# Nanobody mutations against a YdhG-like protein

The target is a YdhG-like domain-containing protein from Microbacteriaceae.

Target sequence: MTRAEVDRYLSELDHPQAGTLAELCAIVRAADPRVQETIKWNAPSFFIAEHFATTGLSPRGQLRLVLHTGAKKLSEPLVVTVAGADGLLEWKGTDRAVVIVRDAEQLEGIREALGGVLRQWIAQTQPAP

Starting nanobody, numbered sequentially along the chain: QVQLVETGGGLVQPGGSLRLSCTASGFILFDYGSRWVRQAPGKGLEWLSGIPANTRYATYADSVKGRFTISRDNAKNTLYLQMNSLQPDDTAVYFCAATNYGIEDYLDGTPGKEYWGQGTQVTVSS

The predicted pose of the binder on its target:
């Protein structure tokens, strides 16, 4: 059901990076078989027990993936650590990081590194399988 | 100056049609989620229809589905509401609004950017 919601959003999206956004969604979806998706915060957003990754189209046209710890406020912020991703993440505290996606070519070049980032993030923010 | 201006309201007989326009200046309407709301005499605001930022995906309140059509012309920076089969209880002031709200606004606890027009009166009466 929620996959259909994202598919409809993508099919109606009138943006030069619509194809790149669809590829980004596929990468996040593939990171773990438990990943589900919906439209939240006006964009494709991904969760298992809690939301952990949400796409964004900037008002200035910059596609990005925001890694975070979800809608539920925690009494203590998590400290997330990610190995093997130098230069990929712009950290916004201990529990939020941003991946800037410039275009489809760049996204393909970082696909495996981004997959590794996502698996590490999931392992630290979601319940164990 | 940042501004939304509604036009196209007026008096119409029951069963009639009107087309409302909402033109933005000072910002690019396509980059914002756009919507129409109305306020009937003595009542609160009622959301009618909207288009998320960067899409043409229109959604509607059940009360107007099938009778009203929202659209946006990006070249004219203008949002439209085509209203058909109007009835007396559609009488209201109609407002357009534009918002830019996403995950970062939620995480930061900020309201985002939100703009409203001054409204245009629609009166459905014989």
């Amino acid at each position: 059901m929620t996959r259909a919601e994202v598919d409809r959003y993508l099919s109606e999206l009138d943006h030069p990076q619509a194809g790149t956004l669809a590829e980004l969604c596929a990468i996040v979806r593939a990171a773990d078989p438990r990943v589900q998706e919906t439209i939240k915060w006006n964009a494709p957003s991904f969760f298992i027990a809690e939301h952990f990754a949400t796409t964004g189209l900037s008002p200035r046209g910059q596609l990005r993936l925001v890694l975070h710890t979800g809608a539920k406020k925690l009494s203590e912020p998590l400290v997330v650590t990610v190995a093997g991703a130098d230069g990929l993440l712009e950290w916004k505290g201990t529990d939020r990081a941003v991946v800037i996606v410039r275009d489809a070519e760049q996204l393909e070049g970082i696909r495996e590194a981004l997959g590794g980032v996502l698996r590490q993030w999931i392992a630290q923010t979601q319940p164990a399988p | 100056q940042v501004q939304l201006v509604e036009t196209g309201g007026g008096l119409v007989q029951p069963g009639g049609s009107l087309r409302l326009s909402c033109t933005a200046s000072g910002f690019i309407l396509f980059d914002y989620g756009s919507r129409w709301v109305r306020q009937a005499p003595g009542k609160g605001l009622e959301w009618l229809s909207g288009i998320p930022a960067n899409t043409r995906y229109a959604t509607y309140a059940d009360s107007v589905k099938g009778r009203f059509t929202i659209s946006r012309d990006n070249a004219k920076n203008t949002l439209y509401l085509q209203m058909n089969s109007l009835q007396p209880d559609d009488t209201a002031v109609y407002f357009c609004a534009a918002t830019n709200y996403g995950i970062e606004d939620y995480l930061d606890g900020t309201p985002g950017k939100e703009y409203w027009g001054q409204g245009t009166q629609v009166t459905v009466s014989s």

The site has two main patches. Target R8, Y9 and E12 to H15, on a helix and the following loop, meet the binder's CDR2 loop. CDR3 covers target W41, T54, V66 and H68, a largely nonpolar surface flanked by R64 and R96. All structures and binding effects here, however plausible, are computed rather than measured. Each mutant is made from the incumbent, the best binder so far, and compared with it.

1. Binder P52, in CDR2, has no lasting contact with the target. What does P52I do?

Result: The modelled interface improves, and P52I is kept. I52 rests against target Y9, so the longer nonpolar side chain probably reaches a ring that proline cannot.

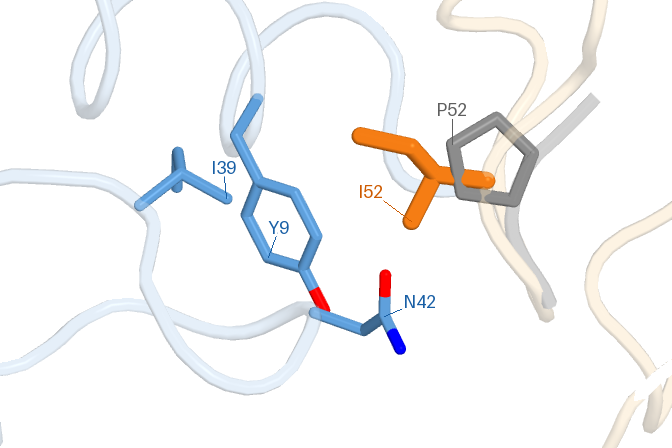
P52I, with the old side chain gray, the new one orange, and target Y9, I39 and N42 blue. These views use one predicted model apiece and draw its polar contacts as dashes; some don't hold up in repeat predictions, and the text doesn't count them.

2. Binder L107, in CDR3, lies against target H68 and R96. How does L107E fare?

Result: The mutant is far inferior by the score, and no reliable pose emerges. Despite the nearby arginine, a carboxylate may be a poor substitute for leucine's nonpolar packing.

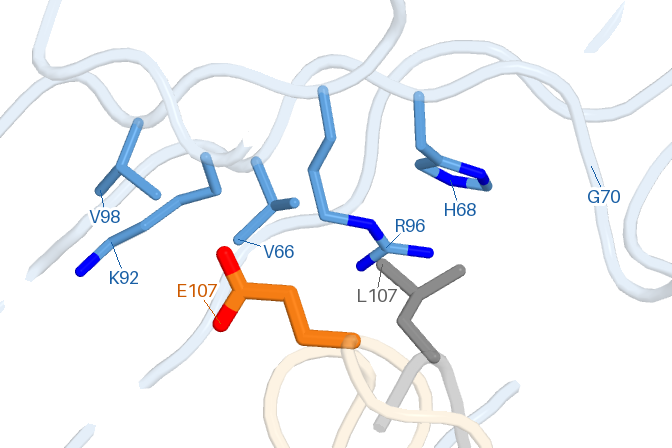
L107E beside target V66, H68 and R96.

3. Binder T59 in CDR2 makes no steady contact, while I103 in CDR3 nestles among target W41, T54, V66 and H68. What follows from T59Q with I103Y?

Result: The modelled interface deteriorates sharply, and the binder cannot be placed with confidence. Tyrosine may be too large for the pocket, though the two mutations are not separated.

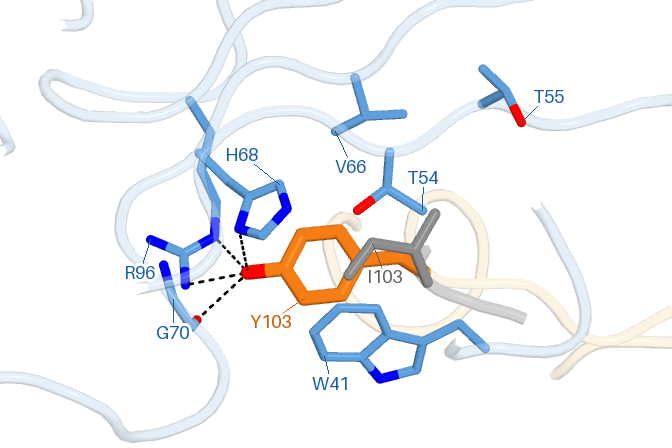
I103Y among target W41, T54, V66 and H68.

4. What if I103P alone replaces the isoleucine in that same pocket?

Result: By the score this mutant is far inferior, again with an uncertain pose. Proline is shorter and restricts the backbone, so it may both underfill the pocket and distort CDR3.

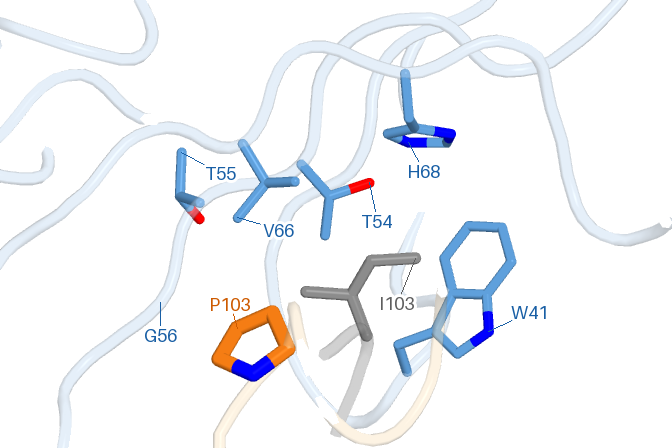
P replacing I at binder position 103, near target W41, T54, V66 and H68.

5. In CDR2, N54 touches target H15 and shares a backbone hydrogen bond with D14, while binder Y57 leans on target R8, Y9 and E12. How do N54Y and Y57F perform together?

Result: The modelled interface improves greatly, and both join the incumbent. Y54 keeps the old contacts, reaches target L57 and P59, and hydrogen-bonds to the backbone of target S58. F57 stays on target R8 and Y9, with a backbone hydrogen bond to E12, and binder I52 now meets target N42. The wider reach of Y54 is a plausible cause, but neither mutation is tested alone.

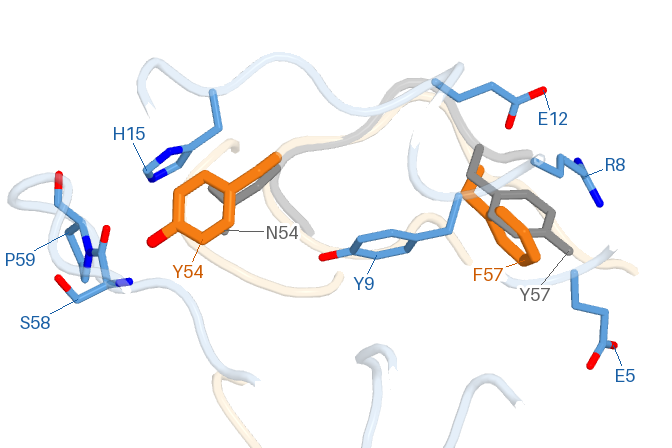
N54Y and Y57F with target R8, Y9, E12, H15, S58 and P59.

6. Binder F30, in CDR1, touches target D14, and binder I103 occupies the pocket beside target W41. What comes of F30R with I103V?

Result: The pair is inferior by the score. R30 has no stable partner, and binder Y54 loses target P59. V103 retains all four pocket neighbors but, being one carbon smaller, may fit less snugly. Either mutation could be responsible.

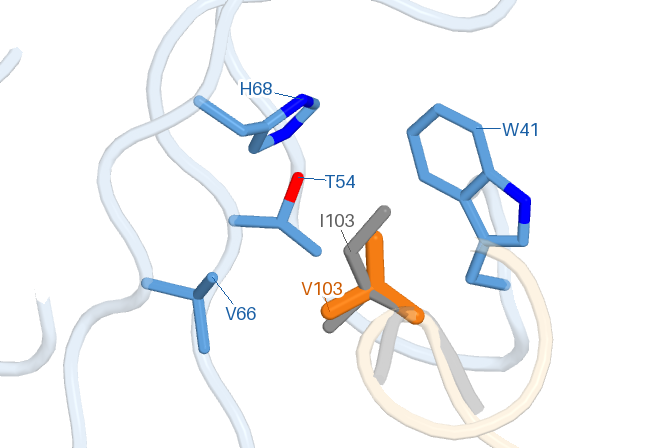
I103V surrounded by target W41, T54, V66 and H68.

7. Binder Y101, in CDR3, hydrogen-bonds through its backbone to target N42. What happens when Y101F accompanies F30R, at the contact with target D14?

Result: The mutant is about level by the score, so the incumbent stays. R30 loses its contact, while F101 keeps the backbone bond. Neither the F30 ring nor the Y101 hydroxyl seems essential, unless their effects cancel.

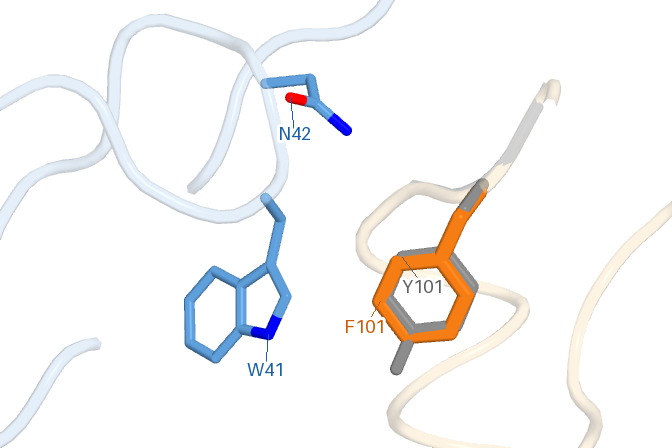
Y101F next to target W41 and N42.

8. In CDR3, D108 forms a salt bridge with target R96. What is the effect of D108Y together with the pocket mutation I103V?

Result: The modelled interface deteriorates. V103 keeps its neighbors, and Y108 lies against target R96 without a charge pair. The lost salt bridge may matter, but so may valine, which also appears in mutant 6.

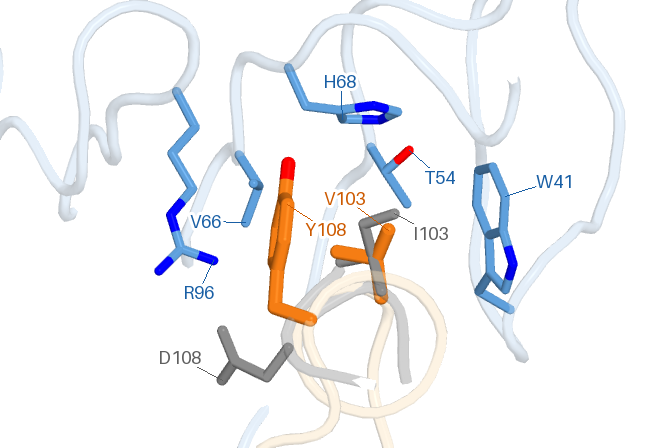
I103V and D108Y with target W41, V66, H68 and R96.

9. Binder Y106, in CDR3, contacts target W41 and A71 and hydrogen-bonds to the latter's backbone. Its neighbor L107 meets target H68 and R96. How does Y106I with L107S compare?

Result: It is far inferior by the score. I106 moves onto target W41, T54, V66 and H68, with a backbone bond to R96, and S107 touches target V66. Binder I103 leaves target W41 and gains G56 and R64, while CDR2 loses a backbone bond to target E12. The new isoleucine may compete for the pocket and rearrange the loop.

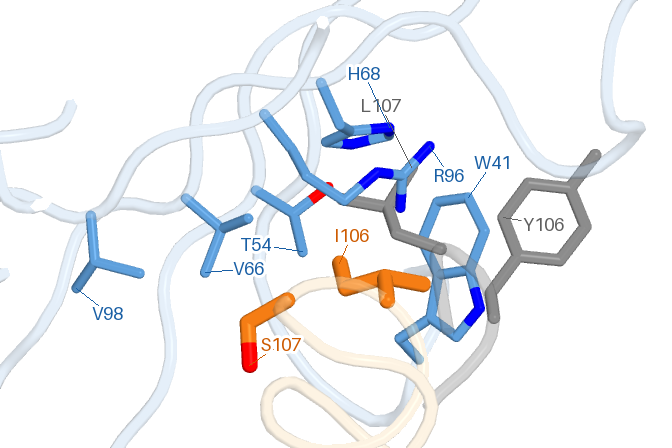
Y106I and L107S near target W41, V66, H68 and R96, with the old binder overlaid on the new pose.

10. Binder I52 sits against target Y9 and N42. What does I52V change?

Result: The modelled interface deteriorates markedly. V52 only grazes target Y9, binder F57 loses that ring and its bond to target E12, and binder Y54 loses target P59. Isoleucine's extra carbon appears to help seat the whole of CDR2.

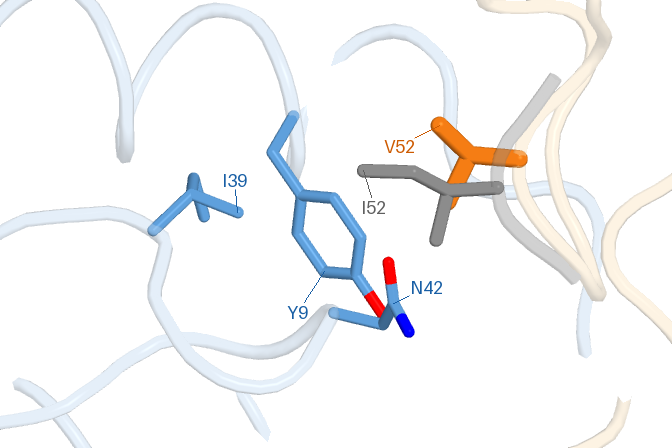
I52V facing target Y9, I39 and N42.

11. What about L107Q, at the leucine touching target H68 and R96?

Result: This mutant proves far inferior by the score. Q107 hydrogen-bonds to target R96 and the G70 backbone but leaves H68, and CDR2 loses backbone bonds to target R8 and E12. As with glutamate, polarity seems unable to replace leucine's fit.

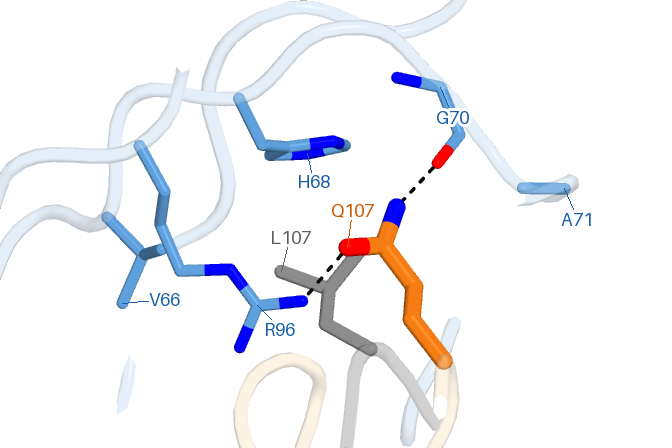
L107Q alongside target H68, G70 and R96.

12. Binder R56, in CDR2, rests on target E12, and their backbones share a hydrogen bond. How does R56T fare?

Result: The mutant is superior by the score and becomes the incumbent. T56 preserves the backbone bond and adds another hydrogen bond to target E12, probably because its short side chain holds a hydroxyl close to the glutamate.

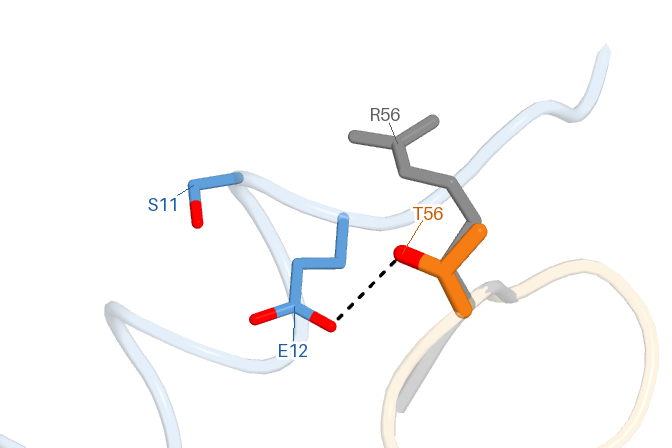
R56T beside target S11 and E12.

13. Binder Y54 now bonds to the target D14 backbone and contacts target H15, L57, S58 and P59, while binder I103 fills its pocket. What do Y54F and I103P do together?

Result: The modelled interface deteriorates severely. F54 keeps its contacts, but P103 retains only target W41, and CDR3 loses its bond to target N42 and its salt bridges to R64 and R96. Proline is the likely cause, given mutant 4.

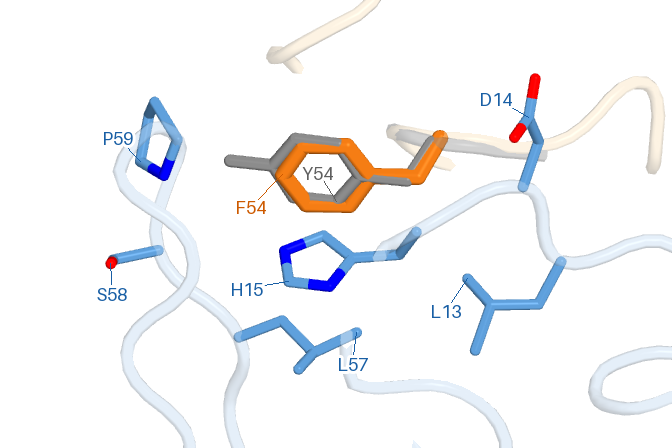
Y54F with target D14, H15, L57, S58 and P59.

14. What happens with I103W, in the pocket formed by target W41, T54, V66 and H68?

Result: By the score the mutant is far inferior. The pose shifts and W103 merely brushes target W41. Bonds to target R8 and N42 disappear, as does the salt bridge from binder E104 to target R64. The indole is probably too bulky to enter.

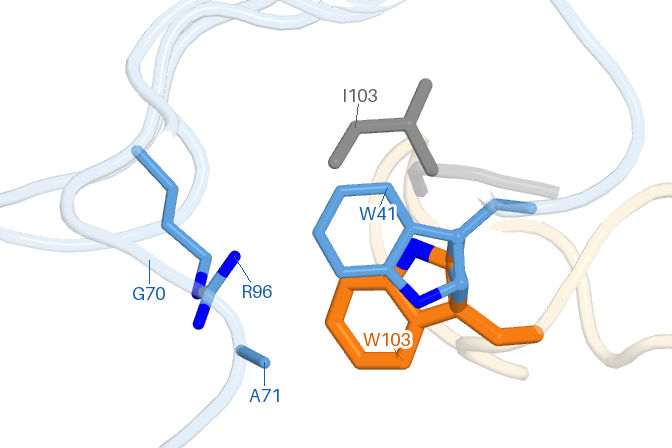
I103W near target W41, G70, A71 and R96, with the old binder overlaid on the new pose.

15. Binder A58, in CDR2, makes a backbone hydrogen bond to target R8. What does A58W bring?

Result: The modelled interface deteriorates, and alanine stays. W58 makes the same bond, so the contacts leave the decline unexplained.

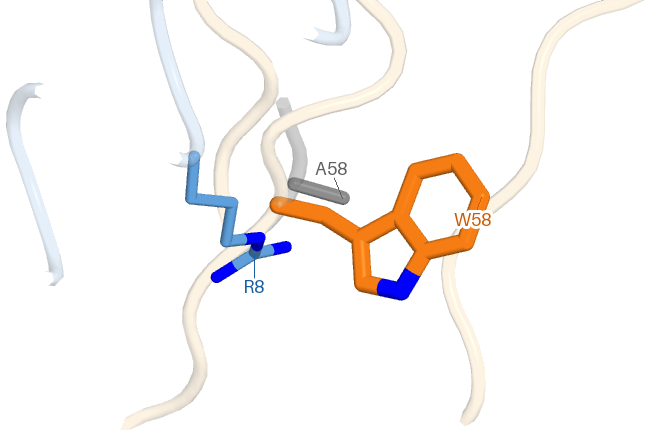
A58W next to target R8.

The best design is mutant 12, which carries P52I, N54Y, R56T and Y57F. It is far superior to the start by the score, and its interface is predicted with confidence.

Final sequence: QVQLVETGGGLVQPGGSLRLSCTASGFILFDYGSRWVRQAPGKGLEWLSGIIAYTTFATYADSVKGRFTISRDNAKNTLYLQMNSLQPDDTAVYFCAATNYGIEDYLDGTPGKEYWGQGTQVTVSS

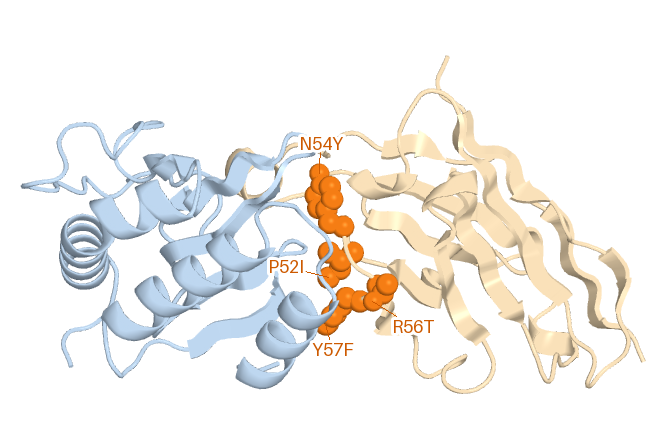
The final complex, with the target pale blue, the binder pale orange and the mutated side chains as orange spheres.

What does this target want from a binder? In CDR2, the predictions favor isoleucine at 52 against target Y9, threonine at 56 bonded to target E12, and the aromatic pair Y54 and F57, supported by backbone bonds to target R8, E12 and D14. In CDR3, they favor keeping I103 in its pocket, Y106 beside target W41 and A71, nonpolar L107 against target H68, and acidic E104 and D108 opposite target R64 and R96. They argue against valine at binder position 52, tryptophan at 58, polar residues at 107, and proline, large rings or probably even valine at 103.